# Reading a Binder Interface on a Tyrosine Recombinase

Target, a tyrosine-type recombinase/integrase from Cellulosilyticaceae: MASPIRNPNKVKQILSVYRKRNKRDYMILFVGFYTALRVADLVELKVKDVKGKRILKVKEKKTGKYREYEMPPSLVQALEKYCKGRDGEEYLFLSRQYAPKRLNKEGDYFEKGNTPVSRQRVWQLMKEIEKEFGLEDISCHTLRKTFGYQHYRMFKNLATLMKILNHRSIEETKIYIGLVDEEVNHELRHFDYA

Starting binder, an 89-residue minibinder: MSERERLVDAIFRALKERGEEIEDVFVEAFEETGDAEEAARAVARWFLRRYGFSSSDNQINYAFWMLSPWLEGVDEEGELVPRRLLRRR

A model of the two together, with the target as the first chain:
């Protein structure tokens, strides 16, 4: 079962490392940690969905429902920079695939295709993070779970979070973001037969 | 237009037009507290008062959520610090 990243400083440390290392991976993580998107919807984002926008509007693949995510100014600014000069119909997070489009006098002329990053590549990214940052049970679900955990830590409002995550009950949300285990362990550590 | 929408607009405008003032407040709060999260919450409270918004806990948390990623950077040791202090090179 995938775990959220509970330490907000760790989230920021991961983003800081990837900002220097790989612009695409950084933007995947930044969007992933700051929206409640599932990876299936994340990889399908197009430049037009974010360029010039403060609110990300998405039709969820799993539910068919429209969702809106307010993005903080730094994410908006980073996306604007990342999308500069790009056509709106491009996938936001491109695969590294290349295909010949026109031959030159040397026989090859390559142009980057319009193919989204795969969910498998995002999974590999999360496993790299798991290893590098000494985390456990990290997967693609960790992005959405981390958003949910950090949102709850900040706002303490499971009813709102339930709606954001499109859950059927508060209990489902508590389980999803890992609160049930935390509550039980906390009570056991403080249990006293005085 | 809702108070939330007015707050969002004010934040975006202020960061564009008065980013240095906001960074000044953050650096001063960080120097007083030694903690970037506490300092960023102080900036959120300051912002709400400065721009005439209500200062309920929910509004403070929302302003903090919107502002902190812009305010905070990570130093070479992995500690959260004001982003301005990292630009001195």
């Amino acid at each position: 079962m995938a775990s959220p990243i509970r330490n907000p400083n760790k989230v920021k440390q991961i983003l800081s490392v990837y900002r220097k290392r790989n612009k695409r991976d950084y933007m995947i993580l930044f969007v992933g940690f700051y929206t409640a998107l599932r990876v299936a919807d994340l990889v399908e984002l197009k430049v037009k969905d974010v360029k010039g926008k403060r609110i990300l509007k998405v039709k969820e693949k799993k539910t068919g429902k429209y969702r809106e995510y307010e993005m903080p100014p730094s994410l908006v600014q980073a996306l604007e920079k990342y999308c500069k000069g790009r056509d709106g119909e491009e996938y936001l997070f491109l695969s590294r695939q290349y295909a010949p489009k026109r031959l030159n006098k040397e026989g090859d002329y390559f142009e980057k295709g319009n193919t989204p990053v795969s969910r498998q590549r995002v999974w590999q990214l999360m496993k790299e993070i798991e290893k590098e940052f000494g985390l456990e049970d990290i997967s693609c679900h960790t992005l959405r779970k981390t958003f949910g955990y950090q949102h709850y830590r900040m706002f303490k409002n499971l009813a709102t979070l339930m709606k954001i995550l499109n859950h059927r009950s508060i209990e489902e949300t508590k389980i999803y973001i890992g609160l049930v285990d935390e509550e039980v362990n906390h009570e056991l550590r403080h249990f006293d037969y005085a | 237009m809702s108070e939330r929408e007015r707050l969002v607009d004010a934040i975006f405008r202020a960061l564009k037009e008065r980013g240095e003032e906001i960074e000044d407040v953050f650096v001063e709060a960080f120097e007083e507290t030694g903690d970037a999260e506490e300092a960023a919450r102080a900036v959120a409270r300051w912002f709400l008062r400065r721009y005439g918004f209500s200062s309920s806990d929910n509004q403070i948390n929302y302003a903090f959520w919107m502002l902190s990623p812009w305010l905070e950077g990570v130093d070479e040791e992995g500690e959260l610090v004001p982003r301005r202090l990292l630009r001195r090179r």

## The site

Every structure and binding outcome here is computed, not measured.

Where does the binder sit? Mostly on target helices, with E70 on a strand and R54, M71 and P72 in loops. The binder's helix 3 supplies the longest run of contacts, from N61 to W70. W65 lies on the target's F147, M154 and F155, while M66 and P69 cover its prolines. Helix 1 adds D9, F12 and L15, helix 2 adds E37, and the strands bring E72, V74, G78 and L80 to the target's first helix.

Each design mutates the reference, meaning the best design so far. A design replaces the reference only if it ranks higher.

## Helix 3 and strand 1

Problem: R4Q, V74T and R83A together would impair recognition of the target. True?

Solution: True, recognition is predicted to be impaired, plainly but not drastically. Q4 gains an H-bond to the target's E70, and A83 removes a like charge near target R19. However, V74 packs on target K12, Q13 and S16, and T74 hardly touches them. Threonine's extra polarity may suit that contact less well.

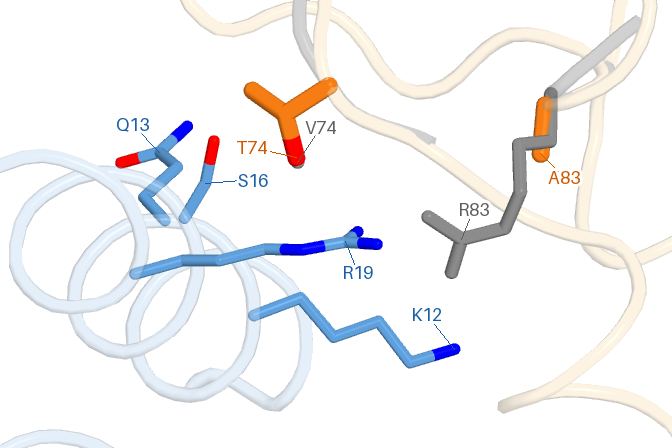
Close-up of V74T and R83A, old side chains gray and new ones orange, with target K12, Q13, S16 and R19 in blue. Only one of the repeated predictions is pictured each time, with dashes for its possible hydrogen bonds; the text counts only contacts that most of the models share.

Problem: I would appreciate knowing whether W65Y, M66I and P69D, made together, tend to improve or spoil binding to the target.

Solution: They tend to spoil it, by a wide margin in the predictions. In the reference, W65 packs on target F147, M154 and F155, M66 on P72 and P73, and P69 on Y34 and P72. The variant settles into no reliable pose, so its new contacts can't be read. One suspect is D69, which puts a charge where proline had packed.

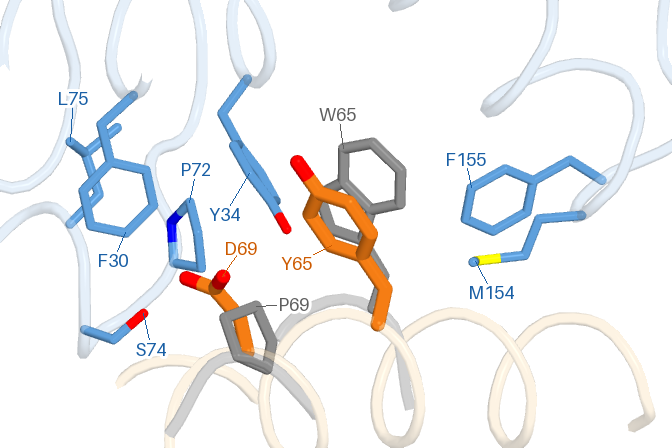
Close-up of W65Y and P69D, the variant laid onto the earlier design's pose, with target F30, Y34, P72, S74, L75, M154 and F155.

Problem: How should the W65F, P69T, E72M variant be ranked against the reference in binding the target?

Solution: Below the reference, by a plain predicted margin. F65 keeps M154 but gives up the target's F147 and F155, turning to Y34 and P72. T69 keeps Y34 and gains an H-bond to target S74. M72 still packs on target K12, but E72's salt bridge is gone, and an uncharged side chain can't replace it. That loss may contribute.

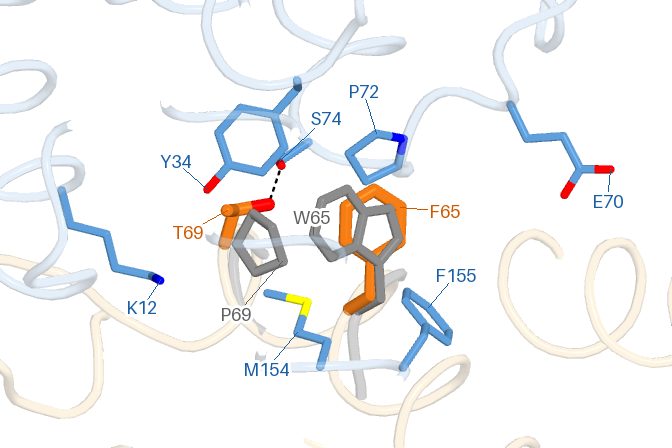
Close-up of W65F and P69T, with target K12, Y34, E70, P72, S74, M154 and F155.

Problem: I would be grateful to learn whether the F64M, E72R, V74P variant is expected to keep, gain or lose binding to the target.

Solution: Likely to lose binding, and heavily. The reference has F64 on target M154, E72 in a salt bridge with target K12, and V74 packed beside it. No dependable pose emerges for the variant. R72 would bring positive charge towards a lysine, a plausible source of trouble, though the three mutations can't be separated.

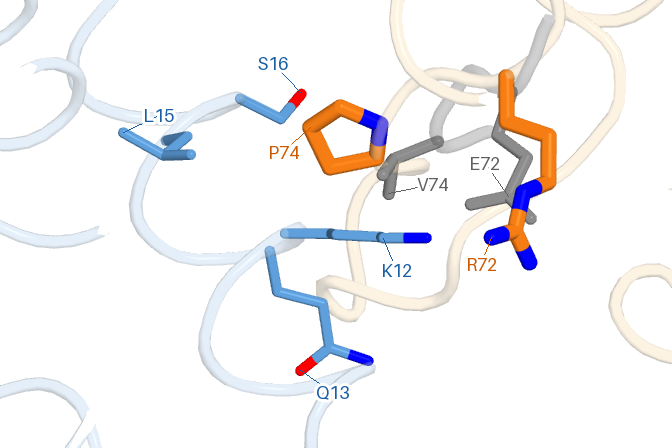
Close-up of V74P and E72R, the variant laid onto the earlier design's pose, with target K12, Q13, L15 and S16.

## Helix 1 and the far end of helix 3

Problem: Characterise the binding outcome of L15R, L80F and R83Y.

Solution: Severely impaired binding, as modelled. L15 packs on target P73, L80 packs on target N9 and K12, and R83 sits near R19, a like charge. The variant's pose is too uncertain to show what replaces them. R15 may be costly, since it swaps a greasy contact for a charged one.

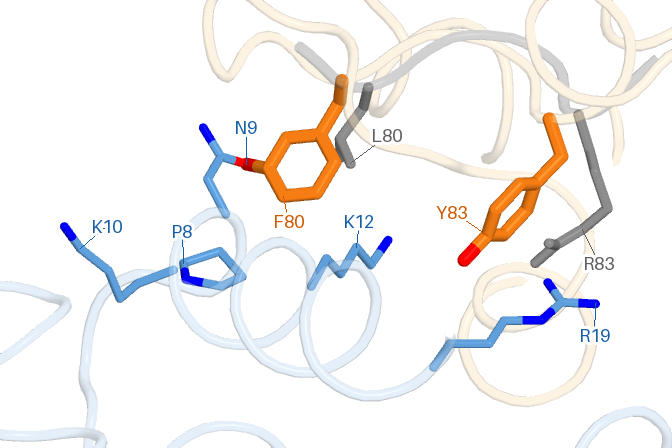
Close-up of L80F and R83Y, with target P8, N9, K10, K12 and R19.

Problem: Would swapping the reference for the F26A, S68N, P69T variant improve our hit against the target?

Solution: Yes, a plain improvement is predicted, and this design becomes the reference. Residue 26 has no steady target contact before or after. N68 makes an H-bond to target K12, which S68 hardly touched. T69 gives up P72 but keeps Y34 and gains an H-bond to target S74. W70 also reaches P73 and Q77. The new polar contacts may help, though no single mutation can claim the gain.

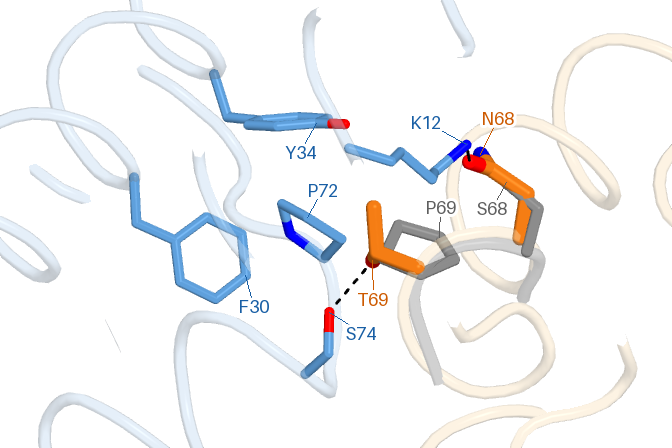
Close-up of P69T and S68N, with target K12, F30, Y34, P72 and S74.

Problem: F12Y, F64L and G78Q together would impair recognition of the target. True?

Solution: True, recognition is predicted to be badly impaired. F12 packs on target R54, P73 and V76, F64 packs on M154, and the backbone of G78 H-bonds to Q13. With no trustworthy pose for the variant, the contacts don't say which change matters most.

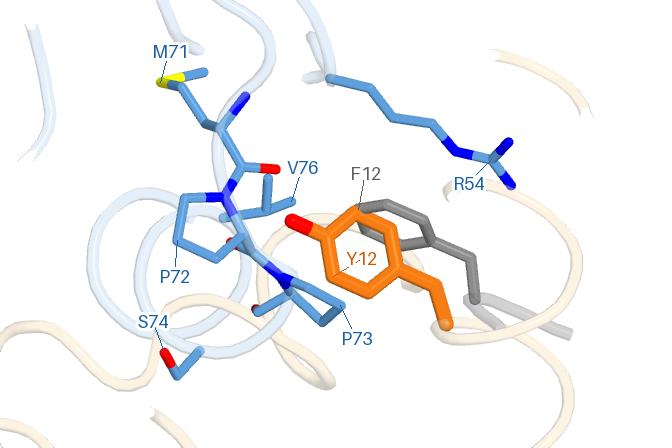
Close-up of F12Y, the variant laid onto the earlier design's pose, with target R54, M71, P72, P73, S74 and V76.

Problem: Please say whether L48A, W65F and M66L tend to improve or spoil binding to the target.

Solution: They tend to spoil it, with a large predicted drop. Residue 48 has no steady contact either way. F65 holds target M154 and F155 but loses F147 and H151, and L66 only grazes the prolines that M66 covered. N61 also loses its H-bond to the backbone of M154. Phenylalanine's smaller surface may explain part of the damage.

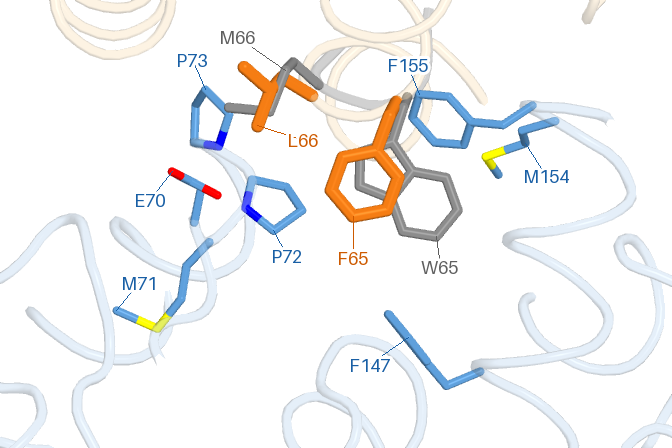
Close-up of W65F and M66L, with target E70, M71, P72, P73, F147, M154 and F155.

Problem: Where does the F12Y, W65Y, E72M variant rank against the reference in binding the target?

Solution: Far below the reference, by prediction. Y12 keeps F12's packing and even adds an H-bond to the backbone of target M71. Y65, however, holds only P72 and M154, losing F147, H151 and F155. M72 has no steady contact, so the salt bridge with target K12 disappears, as does N68's H-bond to that lysine. The lost charge pairing is one likely cost.

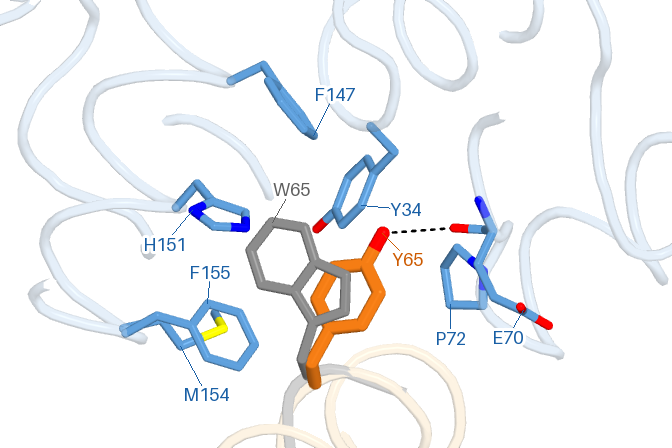
Close-up of W65Y, with target Y34, E70, P72, F147, H151, M154 and F155.

## Strand 2 and the middle of helix 3

Problem: Is the E28R, E79K, R88E variant expected to keep, gain or lose binding to the target?

Solution: Likely to gain binding, by a plain margin, so it becomes the reference. Yet none of these three residues has a steady target contact, before or after. All three reverse a charge, but the contacts don't explain the gain.

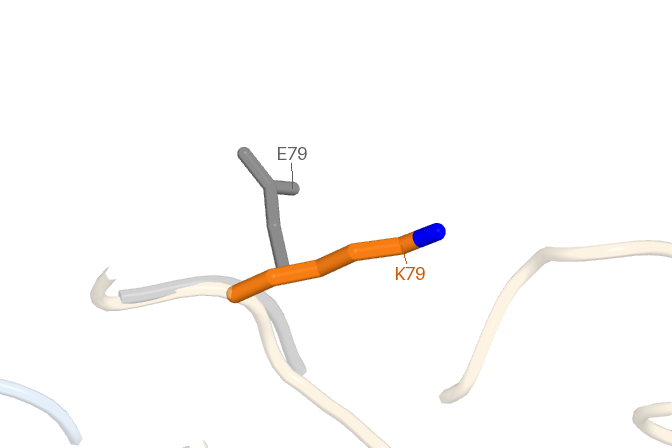
Close-up of E79K, with no target residue near enough to be drawn.

Problem: Characterise the binding outcome of W70Y, V74A and L80K.

Solution: Strongly impaired binding, again a prediction. W70 packs on target P73, S74 and Q77, V74 on K12, Q13 and S16, and L80 on N9 and K12. The variant finds no convincing pose. K80 would place a positive charge near target K12, which may repel it.

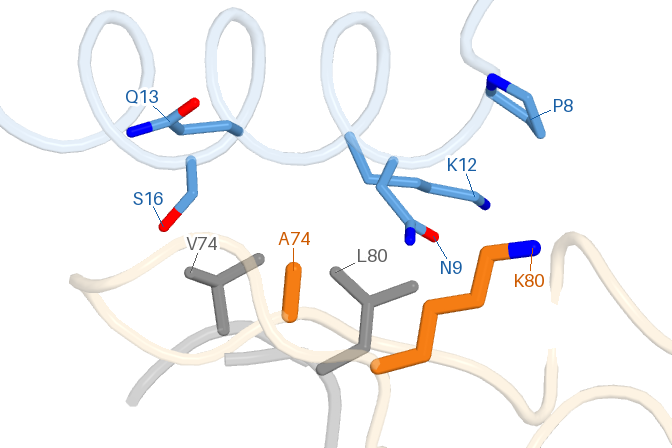
Close-up of L80K and V74A, with target P8, N9, K12, Q13 and S16.

Problem: Would exchanging the reference for the N58I, W65V, L80S variant improve our hit against the target?

Solution: No, a severe setback is predicted. W65 now spans target F147, Q150, H151, M154 and F155, and V65 keeps only F155. S80 just grazes N9 and K12, where L80 packed. I58 loses even the faint touch N58 had on F155. Valine is probably too small to cover tryptophan's ground.

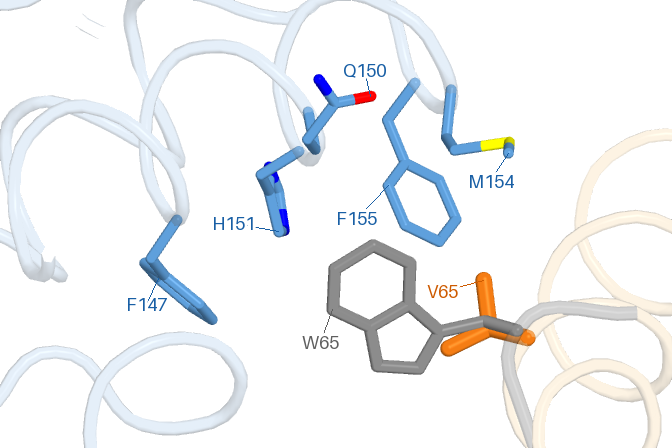
Close-up of W65V, with target F147, Q150, H151, M154 and F155.

Problem: F12H, E37L and Y62K together would impair recognition of the target. True?

Solution: True, and the predicted impairment is large. The reference relies on F12's packing, E37's salt bridge with target R153, and Y62, which H-bonds to E70 and packs on F155. No firm pose shows what follows. L37 can't form a salt bridge, so that loss probably counts.

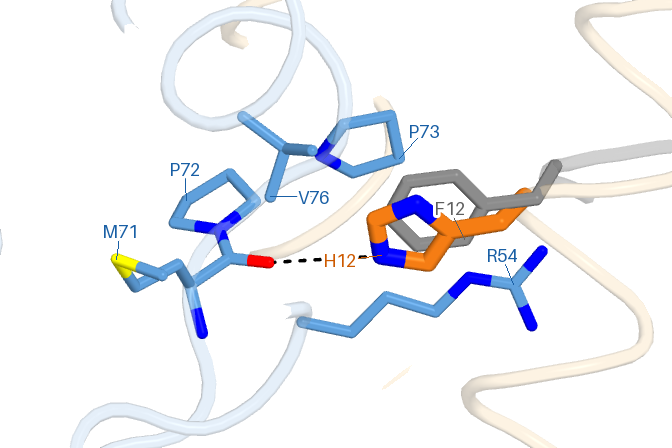
Close-up of F12H, with target R54, M71, P72, P73 and V76.

## Along helix 3

Problem: Kindly say whether M66Y, E72A and R83G tend to improve or spoil binding to the target.

Solution: They tend to spoil it, and by a lot in the predictions. Y66 looks attractive: it keeps target P72 and P73, and adds packing and an H-bond to E70. But Y62 loses its own H-bond to E70. A72 has only a backbone H-bond to target K12 in place of the salt bridge, a likely weakness. G83 removes the like charge near R19 without rescuing the design.

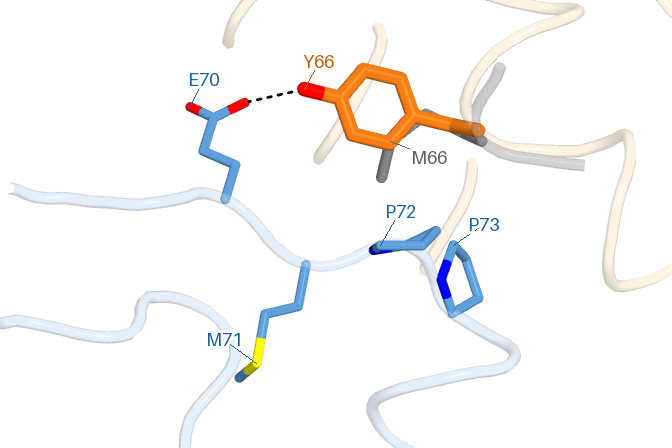
Close-up of M66Y, with target E70, M71, P72 and P73.

Problem: What rank does the N61G, N68F, T69F variant earn against the reference in binding the target?

Solution: Far below the reference, as computed. G61 loses the H-bond to the backbone of target M154. F68 and F69 gain packing on M154, and F69 also touches K12 and Y34, but the H-bonds to K12 and S74 vanish. E72's salt bridge goes too. Added greasy surface apparently doesn't repay the lost polar contacts.

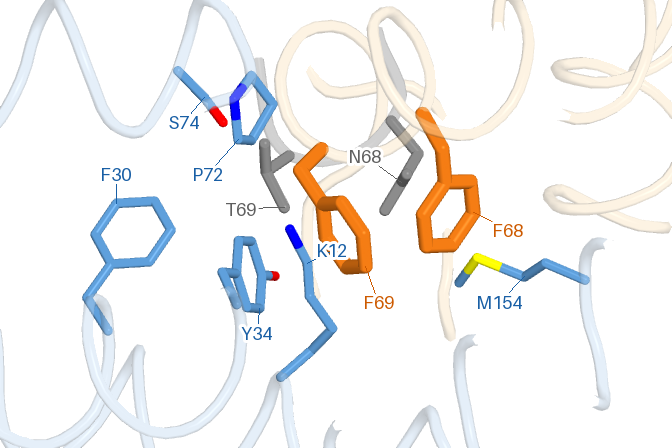
Close-up of T69F and N68F, with target K12, F30, Y34, P72, S74 and M154.

Problem: Should we expect the F12M, E37Q, M66L variant to keep, gain or lose binding to the target?

Solution: Likely to lose binding, with a large drop. M12 keeps target P73 and V76 but releases R54, and L66 keeps P73 but not P72. Q37 is uncharged and loses the salt bridge with R153, a probable cost. W65, though unmutated, also lets go of F147 and Q150.

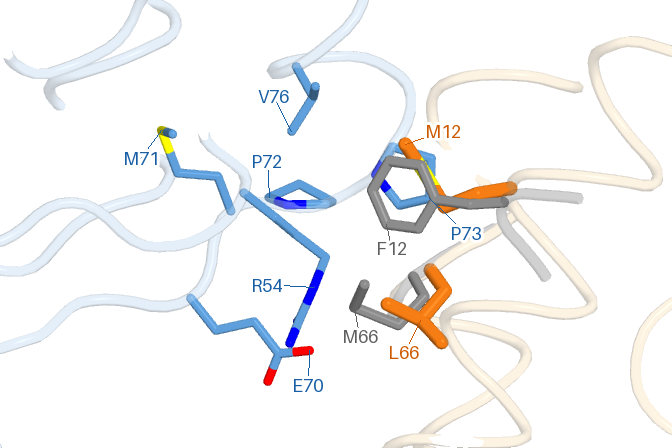
Close-up of F12M and M66L, with target R54, E70, M71, P72, P73 and V76.

Problem: Characterise the binding outcome of N58M, W65L and R83W.

Solution: Impaired binding, plainly but not drastically, in the predictions. M58 touches target F155 as faintly as N58 did. W83 packs on target R19, replacing a like charge with a contact. L65 keeps M154 and F155 but loses F147, Q150 and H151, and leucine's smaller, non-aromatic side chain may be the reason.

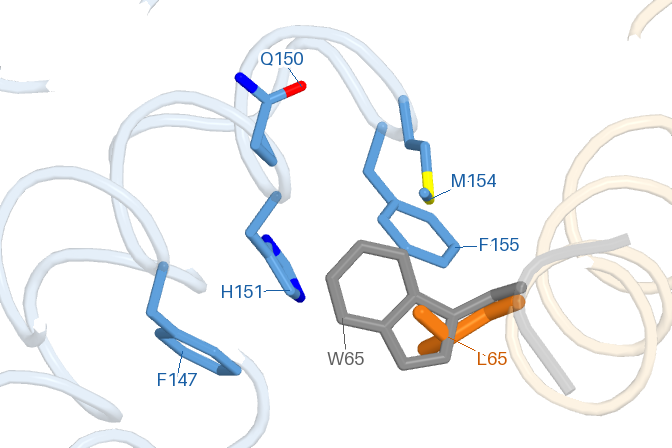
Close-up of W65L, with target F147, Q150, H151, M154 and F155.

The best design is therefore the reference carrying F26A, S68N, P69T, E28R, E79K and R88E. It is predicted to bind far better than the start.

Final binder: MSERERLVDAIFRALKERGEEIEDVAVRAFEETGDAEEAARAVARWFLRRYGFSSSDNQINYAFWMLNTWLEGVDEEGKLVPRRLLRER

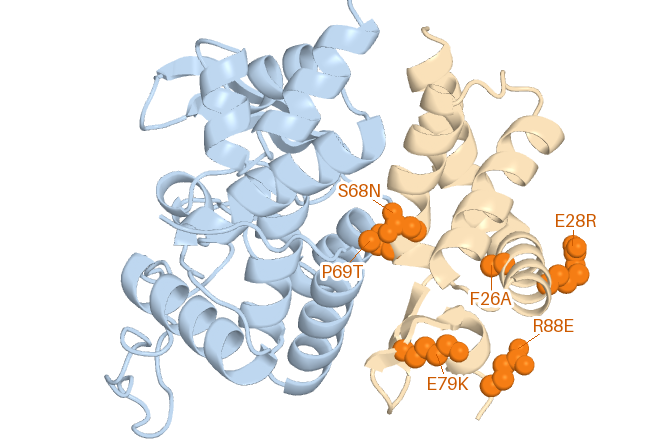
The whole final complex, target pale blue and binder pale orange, with side chains that differ from the start as orange spheres.

## What this target wants from a binder

What do the predictions favor? First, a broad aromatic at 65, lying on target F147, Q150, H151, M154 and F155. Phenylalanine, tyrosine, valine and leucine all appear there only in weaker designs, though never alone. Around it, keep hydrophobic side chains at 12, 15, 64, 66, 70, 74 and 80. The case against Y12 is weaker, since it can keep F12's contacts.

Second, match the target's positive charges. E72 pairs with K12 and E37 with R153, and every design that replaces either ranks lower, always alongside other mutations. D9 pairs with R54 but is never tested.

Third, put modest polar side chains where they can H-bond: N61, N68 and T69. T69 occurs in both a weaker and a stronger design, so it is no guarantee.

What should be avoided? Shrinking W65, placing positive charge at 15, 72 or 80, and putting phenylalanine at 68 and 69 all coincide with losses. Replacing R83 removes a like charge near R19, yet never accompanies a gain. Finally, the charge reversals at 28, 79 and 88 are a reminder that residues outside the interface may matter, for reasons the contacts leave open.